# Editing a nanobody against a DsbA family oxidoreductase

The target is a DsbA family oxidoreductase from Pseudomonadota.

Target sequence: MAVRLKIDFVSDVSCPWCVIGLRNLEAALDAIGDEIDATVRFNPFELNPDMPVEGVDRAEYFASKYRMPAEEAKARSDEIKARAEGTGFAMNAGPGFRVYNTFDAHRLLEWAVDEGRQRPLKHALFQAYFTDCRNIGDHETLADIAASVGLDRAKAMEVLTSGSYAGHVRAEQRHNRDRGIQSVPTIIINDIYVINGGQPAPTFEKALRHIAGEMSKPVSPLSAVPA

Starting nanobody, numbered sequentially along the chain: QVQLQESGGGTVQPGGSLKLSCSAAPESFSSFGSVGWFRQAPGQEREFVAGIYWSGGSTYYADSVKGRFTISRDNAMNAVYLQMNSVKAEDTAVYYCAASRLRFVPGIFVRDGYWGQGTQVTVSS

Co-folded model of the target and the binder:
Amino acid sequence: MAVRLKIDFVSDVSCPWCVIGLRNLEAALDAIGDEIDATVRFNPFELNPDMPVEGVDRAEYFASKYRMPAEEAKARSDEIKARAEGTGFAMNAGPGFRVYNTFDAHRLLEWAVDEGRQRPLKHALFQAYFTDCRNIGDHETLADIAASVGLDRAKAMEVLTSGSYAGHVRAEQRHNRDRGIQSVPTIIINDIYVINGGQPAPTFEKALRHIAGEMSKPVSPLSAVPA
Amino acid sequence: QVQLQESGGGTVQPGGSLKLSCSAAPESFSSFGSVGWFRQAPGQEREFVAGIYWSGGSTYYADSVKGRFTISRDNAMNAVYLQMNSVKAEDTAVYYCAASRLRFVPGIFVRDGYWGQGTQVTVSS
Repeated sequence: MAVRLKIDFVSDVSCPWCVIGLRNLEAALDAIGDEIDATVRFNPFELNPDMPVEGVDRAEYFASKYRMPAEEAKARSDEIKARAEGTGFAMNAGPGFRVYNTFDAHRLLEWAVDEGRQRPLKHALFQAYFTDCRNIGDHETLADIAASVGLDRAKAMEVLTSGSYAGHVRAEQRHNRDRGIQSVPTIIINDIYVINGGQPAPTFEKALRHIAGEMSKPVSPLSAVPA
Repeated sequence: QVQLQESGGGTVQPGGSLKLSCSAAPESFSSFGSVGWFRQAPGQEREFVAGIYWSGGSTYYADSVKGRFTISRDNAMNAVYLQMNSVKAEDTAVYYCAASRLRFVPGIFVRDGYWGQGTQVTVSS
């Protein structure tokens, strides 16, 4: 009946195309409905693993990391903002917007798997960063975000201050690097199929239906020959 | 790291045939989930041409080449081929071999992966 798909959404909290990709993936899953029974897990990826605690001004970030002139960086940001708003997600970043270290946010997302709240936390982190322009590298801020989605704030602070889940985050990033993941967002389905980038919802829908069709194929008679 | 190398490009007349080859070293193609051919004409984005899932050998084609091009593999030679028949002017492009640890989805460009340097195919009278 329903085809079961395990979806690993490789992303970073500071990645604006990951917001667009997630919303488009969710729209595709909604459009497909009950034909596919999908689970979505968020896998960590750090665009900026060496980002300092205080963060970096976004304009300086684009100039340094991408060698991008300010006018081009603004045009790209405007396009991304328009696309996100087309999905119903407000991006309110303006002058003075900062890029922060995301390692601790990823540790919190790993903990949230165990609490059954990872997907609500992921959406809340995207909103906190891109819409509310909050410092998602700050432990008090992260704990408040966790509380907003029904997680225990005191436990969130304990995760953040204790180093818990650091090994899990590193291991998952290493695993995905070893299987060739070099960019975000990247969608991995049943550990077999890969989709790069924040595809439009109709493109995700066609891809998901293709994969579901492949997974539904009957076992070959030759491979089932009795002894 | 694995390196892919295309060969077999050149000039061919409309309606003619050409066979492209792709080799991998030092790894065998058997360590990958999929291998494919992509092409890029001047001023265009790279587009999918044909792909093969290494396990099981299933093949997939872009609509524009279906029935004219055939992708195949040779485990012993550690090679993937693209047989191009009934070529058209619109097939003029640089052809790239690409491989991924995971399976491509037909029609979706895969940025992450291992890419060859490309081989030029020119269809002209």

Every structure and binding outcome described here comes from computation, not from experiment.

## 1. What does D112Q do in the binder's CDR3 loop?

D112Q is expected to reduce affinity relative to the starting design. The aspartate hydrogen-bonds to the backbone of target Q182 and S183, and to the S183 side chain. Glutamine bonds to target S183 and T186 but gives up those backbone bonds, and the binder's own backbone loses its hold on target N196. A short, charged acceptor seems to suit this target loop better, so D112 stays.

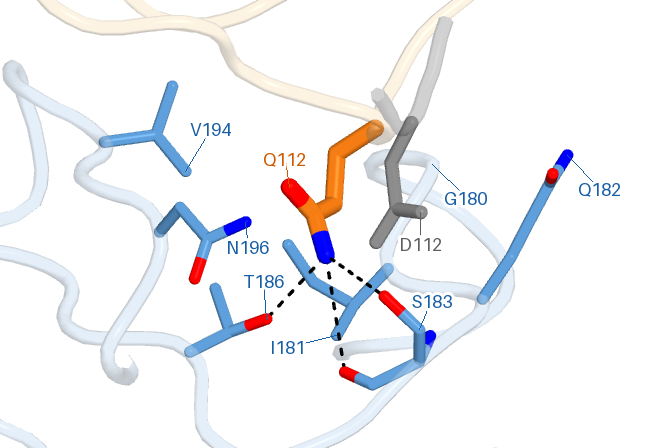
D112Q is shown near target Q182, S183, T186 and N196, with the old side chain in gray, the new one in orange and target residues in blue. Here and below, any dashes link polar atoms that lie close in one sampled model; only those that persist from model to model count as bonds in the text.

## 2. How do R103P and D112S fare together?

With R103P and D112S, the modelled interface deteriorates sharply, and the binder can no longer be placed reliably. In the starting design, binder R103 pairs backbone to backbone with target I192 and V194. Proline has no amide hydrogen to donate to such a pairing, while serine lacks the charge and reach of binder D112. Either edit could be responsible, and neither is kept.

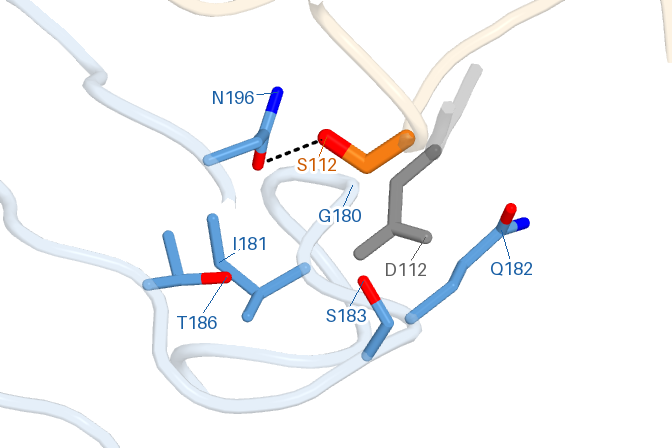
D112S is shown with target Q182, S183 and N196.

## 3. What happens with Y53N and Y60H in CDR2?

Y53N and Y60H together are expected to reduce affinity. Binder Y53 rests against target Y193, while binder Y60 lies on target H210 and hydrogen-bonds to E214. Neither smaller replacement keeps a consistent contact, and binder R103 loses its hydrogen bond to target Y193. The reach of the tyrosines probably matters, and both are retained.

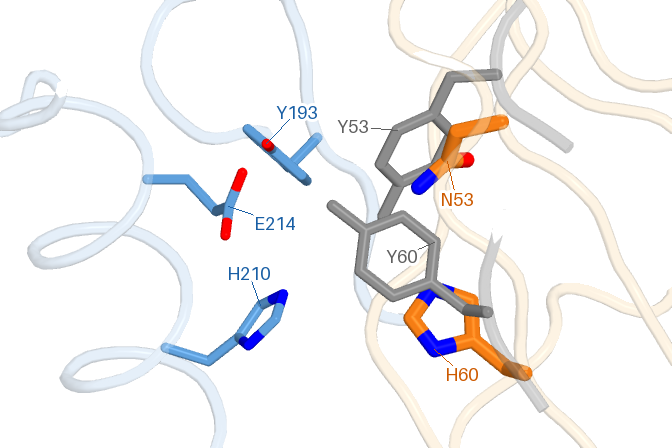
Y53N and Y60H appear alongside target Y193, H210 and E214.

## 4. What does removing a hydroxyl through Y53F do?

Y53F makes the modelled interface deteriorate substantially. Phenylalanine only grazes target Y193, where tyrosine sits snugly. The effect also spreads: binder Y60 loses target H210 and E214, and binder R103 no longer hydrogen-bonds to target Y193. This suggests that the hydroxyl helps organize the surrounding contacts. The starting sequence remains the best design so far.

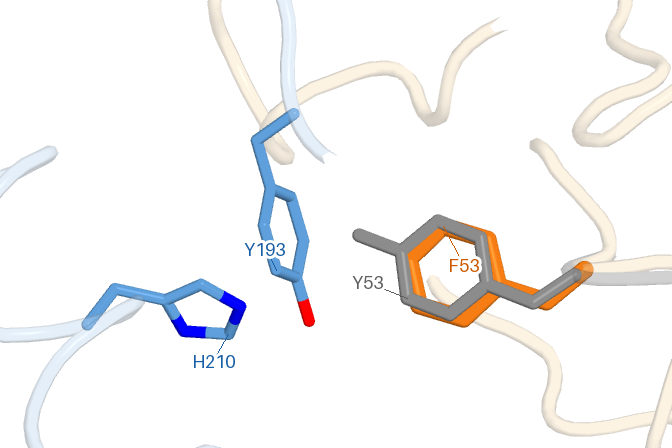
Y53F is drawn with target Y193 and H210.

## 5. How does the interface respond to R111S?

R111S is expected to enhance affinity, and this becomes the best design so far. Arginine bonds to target N196 only through its backbone. Serine preserves that bond and adds another from its side chain to the same residue. A small hydroxyl close to the main chain appears better placed for this job than a long, charged arm.

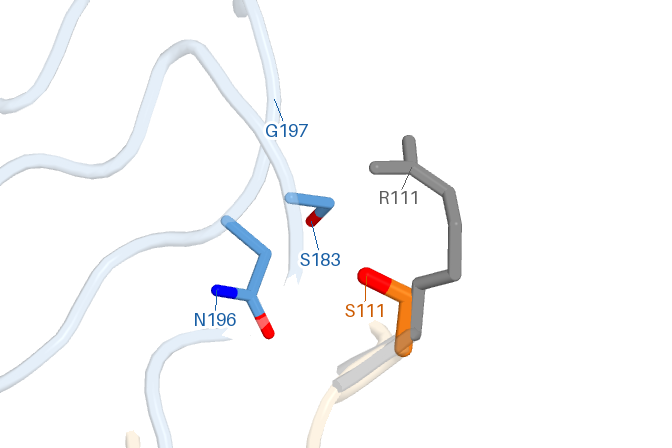
R111S is shown beside target S183, N196 and G197.

## 6. What does an aromatic ring do in L102F?

L102F leaves predicted affinity about level with the best design so far. Binder L102 nestles against the hydrophobic target residues I188, I192 and V194. Phenylalanine keeps these and extends to target R179, I181, D191 and Y193. The wider footprint brings no clear benefit, perhaps because leucine already covers the part that matters, so L102 stays.

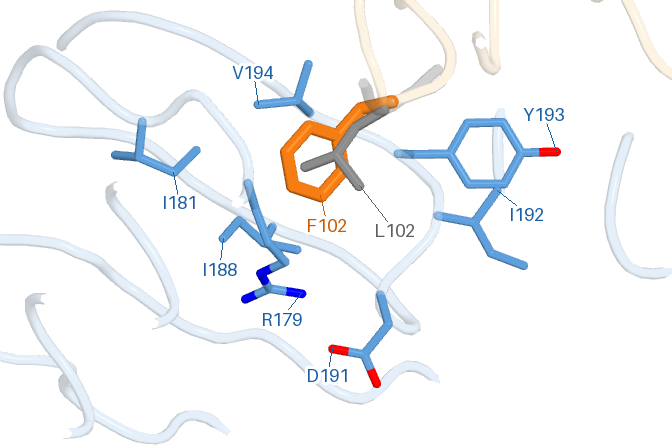
L102F is shown among target R179, I181, I188, I192 and V194.

## 7. What comes of pairing S58G with I108L?

The modelled interface improves with S58G and I108L, and both join R111S in the best design so far. Binder S58 only brushes target E214 and K217, and glycine makes no lasting contact. Binder I108 leans on target I195 and T203, whereas leucine lightly touches these along with Q199 and A207. The contacts do not explain the gain, and neither edit can be credited alone.

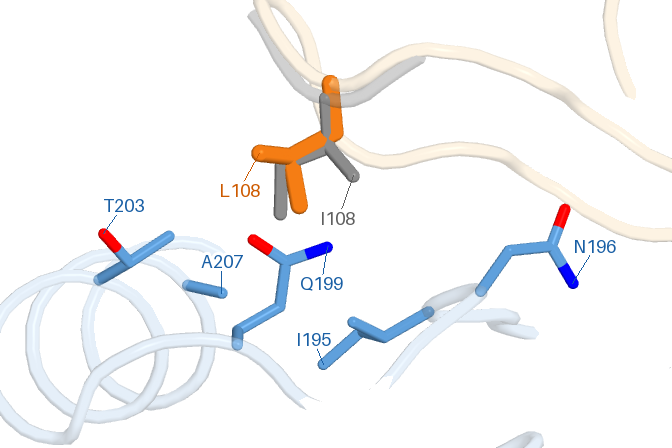
I108L appears with target I195, Q199, T203 and A207.

## 8. How does the neutral amide of D112N compare?

D112N is expected to reduce affinity and is dropped. Asparagine is nearly the size of aspartate, yet it loses the hydrogen bonds to target Q182 and S183 and settles against V194. Since glutamine also falls short here, the likely requirement is the carboxylate itself, whose oxygens can both accept hydrogen bonds.

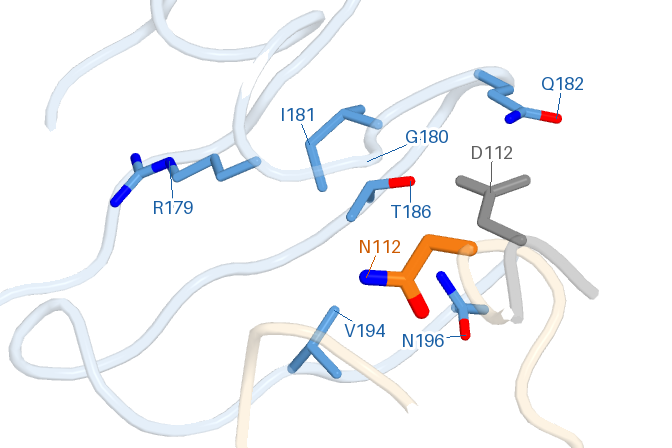
D112N is drawn near target Q182, T186, V194 and N196.

## 9. What follows from shortening a side chain with L102V?

A large deterioration of the modelled interface follows L102V. Valine keeps target V194 but loses I188 and I192, and the binder shifts position. Binder R101 leaves target R179, while binder S111 and D112 lose hydrogen bonds to target N196 and Q182, respectively. Leucine is kept, as its extra reach seems to anchor much of CDR3.

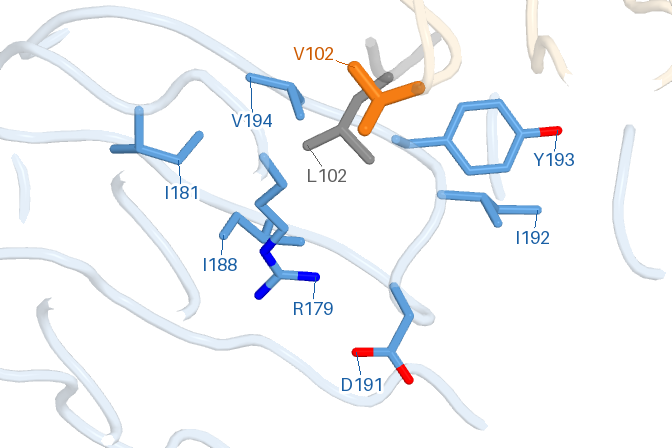
L102V is shown with target R179, I188, I192 and V194.

## 10. How does Y60L play out in CDR2?

Y60L is expected to reduce affinity greatly, so the tyrosine stays. Leucine replaces neither the ring's contact with target H210 nor the hydroxyl's bond to target E214. Binder Y53 also loses the hydrogen bond it makes to target H210 in the best design so far. Binder L108 gains contact with target I195, but this apparently cannot offset a looser grip on the target helix.

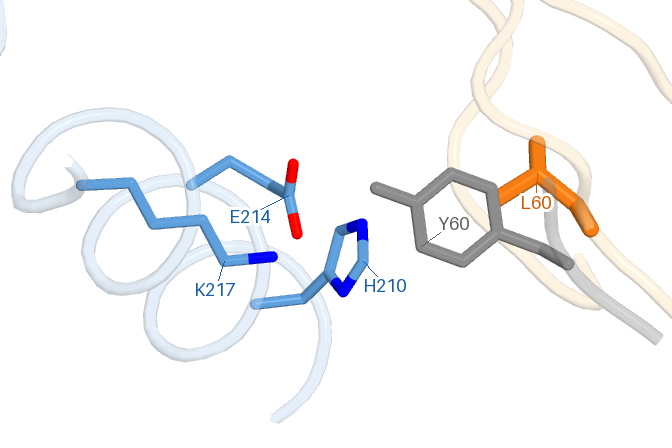
Y60L appears beside target H210, E214 and K217.

## 11. What difference does the flexible chain of L102M make?

With L102M, the modelled interface is essentially as good as before, and the edit is not carried forward. Methionine retains leucine's contacts with target I188, I192 and V194 and adds R179 and D191. Taken with phenylalanine and valine, this suggests a threshold: the side chain must span the hydrophobic patch, and reaching beyond it adds little.

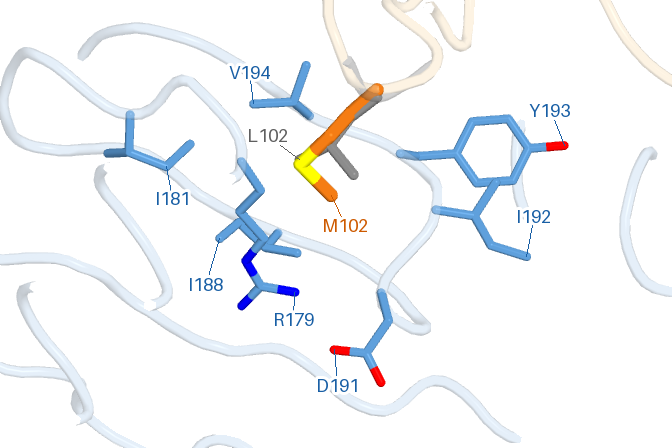
L102M is drawn among target R179, I188, D191, I192 and V194.

## 12. What happens when V110P puts a proline in CDR3?

V110P is expected to enhance affinity and enters the best design so far. Valine and proline alike only skim target N196. Elsewhere, binder V105 gains contact with target H210, and binder S111 loses its side-chain bond to target N196 while keeping the backbone one. Proline restricts backbone rotation, so it may help by holding the loop in a favorable shape.

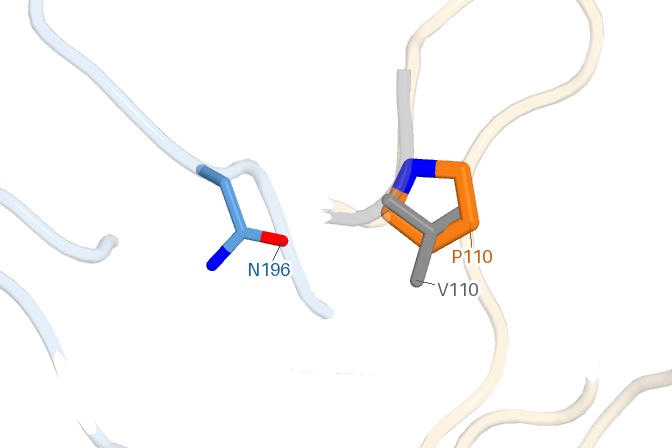
V110P is shown next to target N196.

## 13. What is the effect of trimming a ring with F109A?

F109A is expected to leave affinity roughly unchanged. Phenylalanine makes only glancing contact with target N196, and so does alanine. The ring therefore seems to contribute little to the interface, even though it sits within the main binding loop. With no gain to carry forward, binder F109 remains.

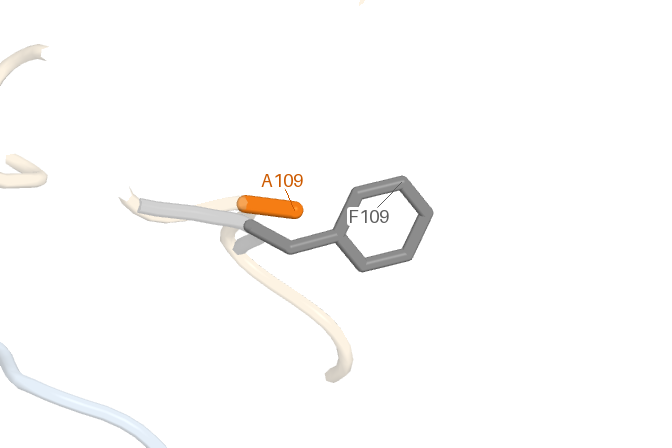
F109A is shown with no target residue near enough to draw.

## 14. How does the binder respond to P106Y?

The modelled interface deteriorates markedly with P106Y, and proline is retained. Binder P106 sits against target H210, and tyrosine extends that contact to K206 and A207. But the binder moves, and although its V105 picks up target Y193 and V194, its R101 leaves target R179. Binder Y60 and S111 also lose their bonds to target E214 and N196. The bulky ring probably fits only by displacing the rest of the interface.

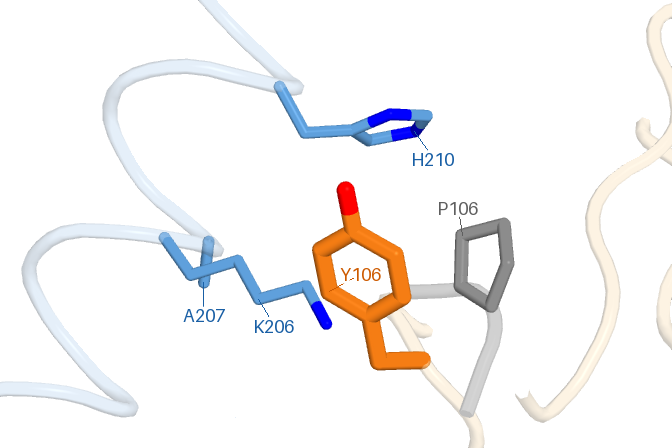
P106Y appears with target K206, A207 and H210.

## 15. What does exchanging a ring for a chain in F104M do?

F104M is expected to reduce affinity and is set aside. Both side chains make only faint contact with target V194, so direct contacts offer little explanation. Neighboring binder V105 does lose target H210, which hints that the phenylalanine ring supports the loop's shape.

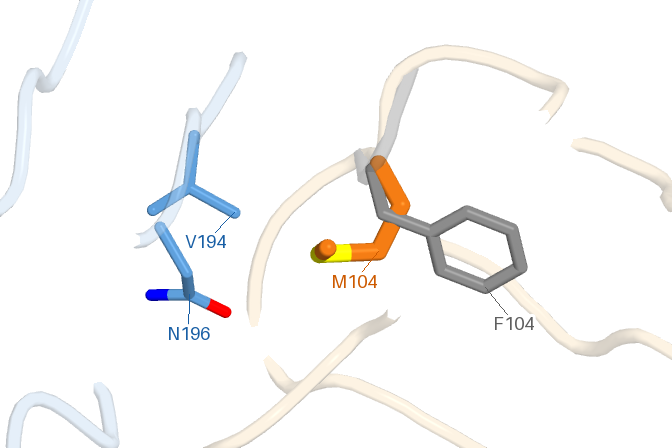
F104M is drawn beside target V194 and N196.

## 16. What do S100K and P110A do in combination?

Under S100K and P110A, the modelled interface deteriorates severely, and neither edit is kept. Binder S100 scarcely meets target V194, whereas lysine hydrogen-bonds to target N196. Alanine also sits more firmly on that asparagine than proline does. Yet the binder shifts, its S111 backbone lets go of target N196, and its D112 loses the backbone of target S183. Crowding by lysine, the loss of proline's rigidity, or both could be the cause.

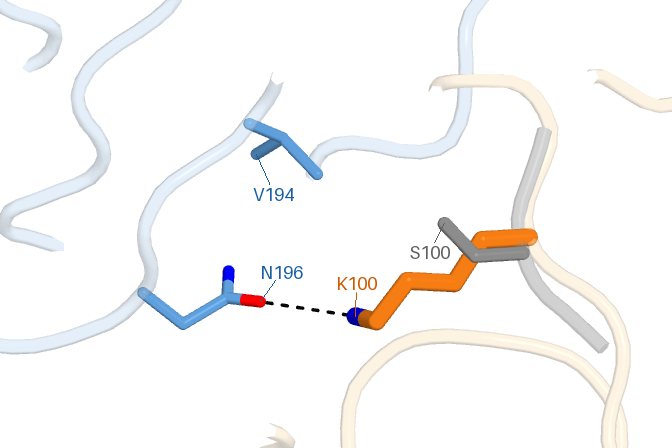
S100K is shown with target V194 and N196.

## Which design comes out ahead?

The best overall is design 12, which carries S58G, I108L, V110P and R111S. Together these edits are expected to enhance affinity greatly over the starting nanobody, and the interface is predicted with confidence.

Final sequence: QVQLQESGGGTVQPGGSLKLSCSAAPESFSSFGSVGWFRQAPGQEREFVAGIYWSGGGTYYADSVKGRFTISRDNAMNAVYLQMNSVKAEDTAVYYCAASRLRFVPGLFPSDGYWGQGTQVTVSS

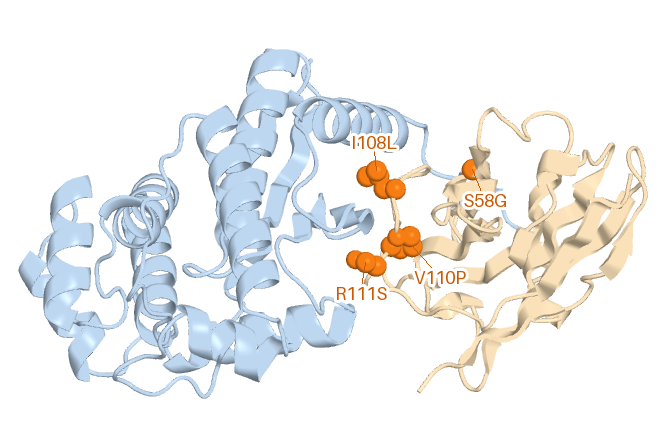
The whole final complex shows the target in pale blue and the binder in pale orange, with side chains that differ from the start as orange spheres.

## What does this target want from a binder?

The predictions favor a CDR3 that lies along the target's strand, with binder R103 pairing its backbone with target I192 and V194. Beside it, binder position 102 needs a hydrophobic side chain long enough to span target I188, I192 and V194. Leucine suffices, and methionine and phenylalanine do about as well. Binder position 112 favors aspartate, which grips the target loop at Q182 and S183.

On the target's helix, the predictions favor tyrosines at binder positions 53 and 60, offering rings and hydroxyls around target H210, E214 and nearby Y193. Binder V105, P106 and L108 add nonpolar contact along the same helix. Serine at binder 111, proline at 110 and phenylalanine at 104 are also preferred, the latter two possibly for loop shape, while G58 and L108 are supported only as a pair.

The modelled results argue against neutral amides at binder 112, valine at 102, tyrosine at 106 and replacing either of the tyrosines at 53 and 60. They also disfavor R103P with D112S, and S100K with P110A. Extra contacts alone are a poor guide, since the designs that shift the binder off its existing hydrogen bonds are predicted to lose much more than they gain.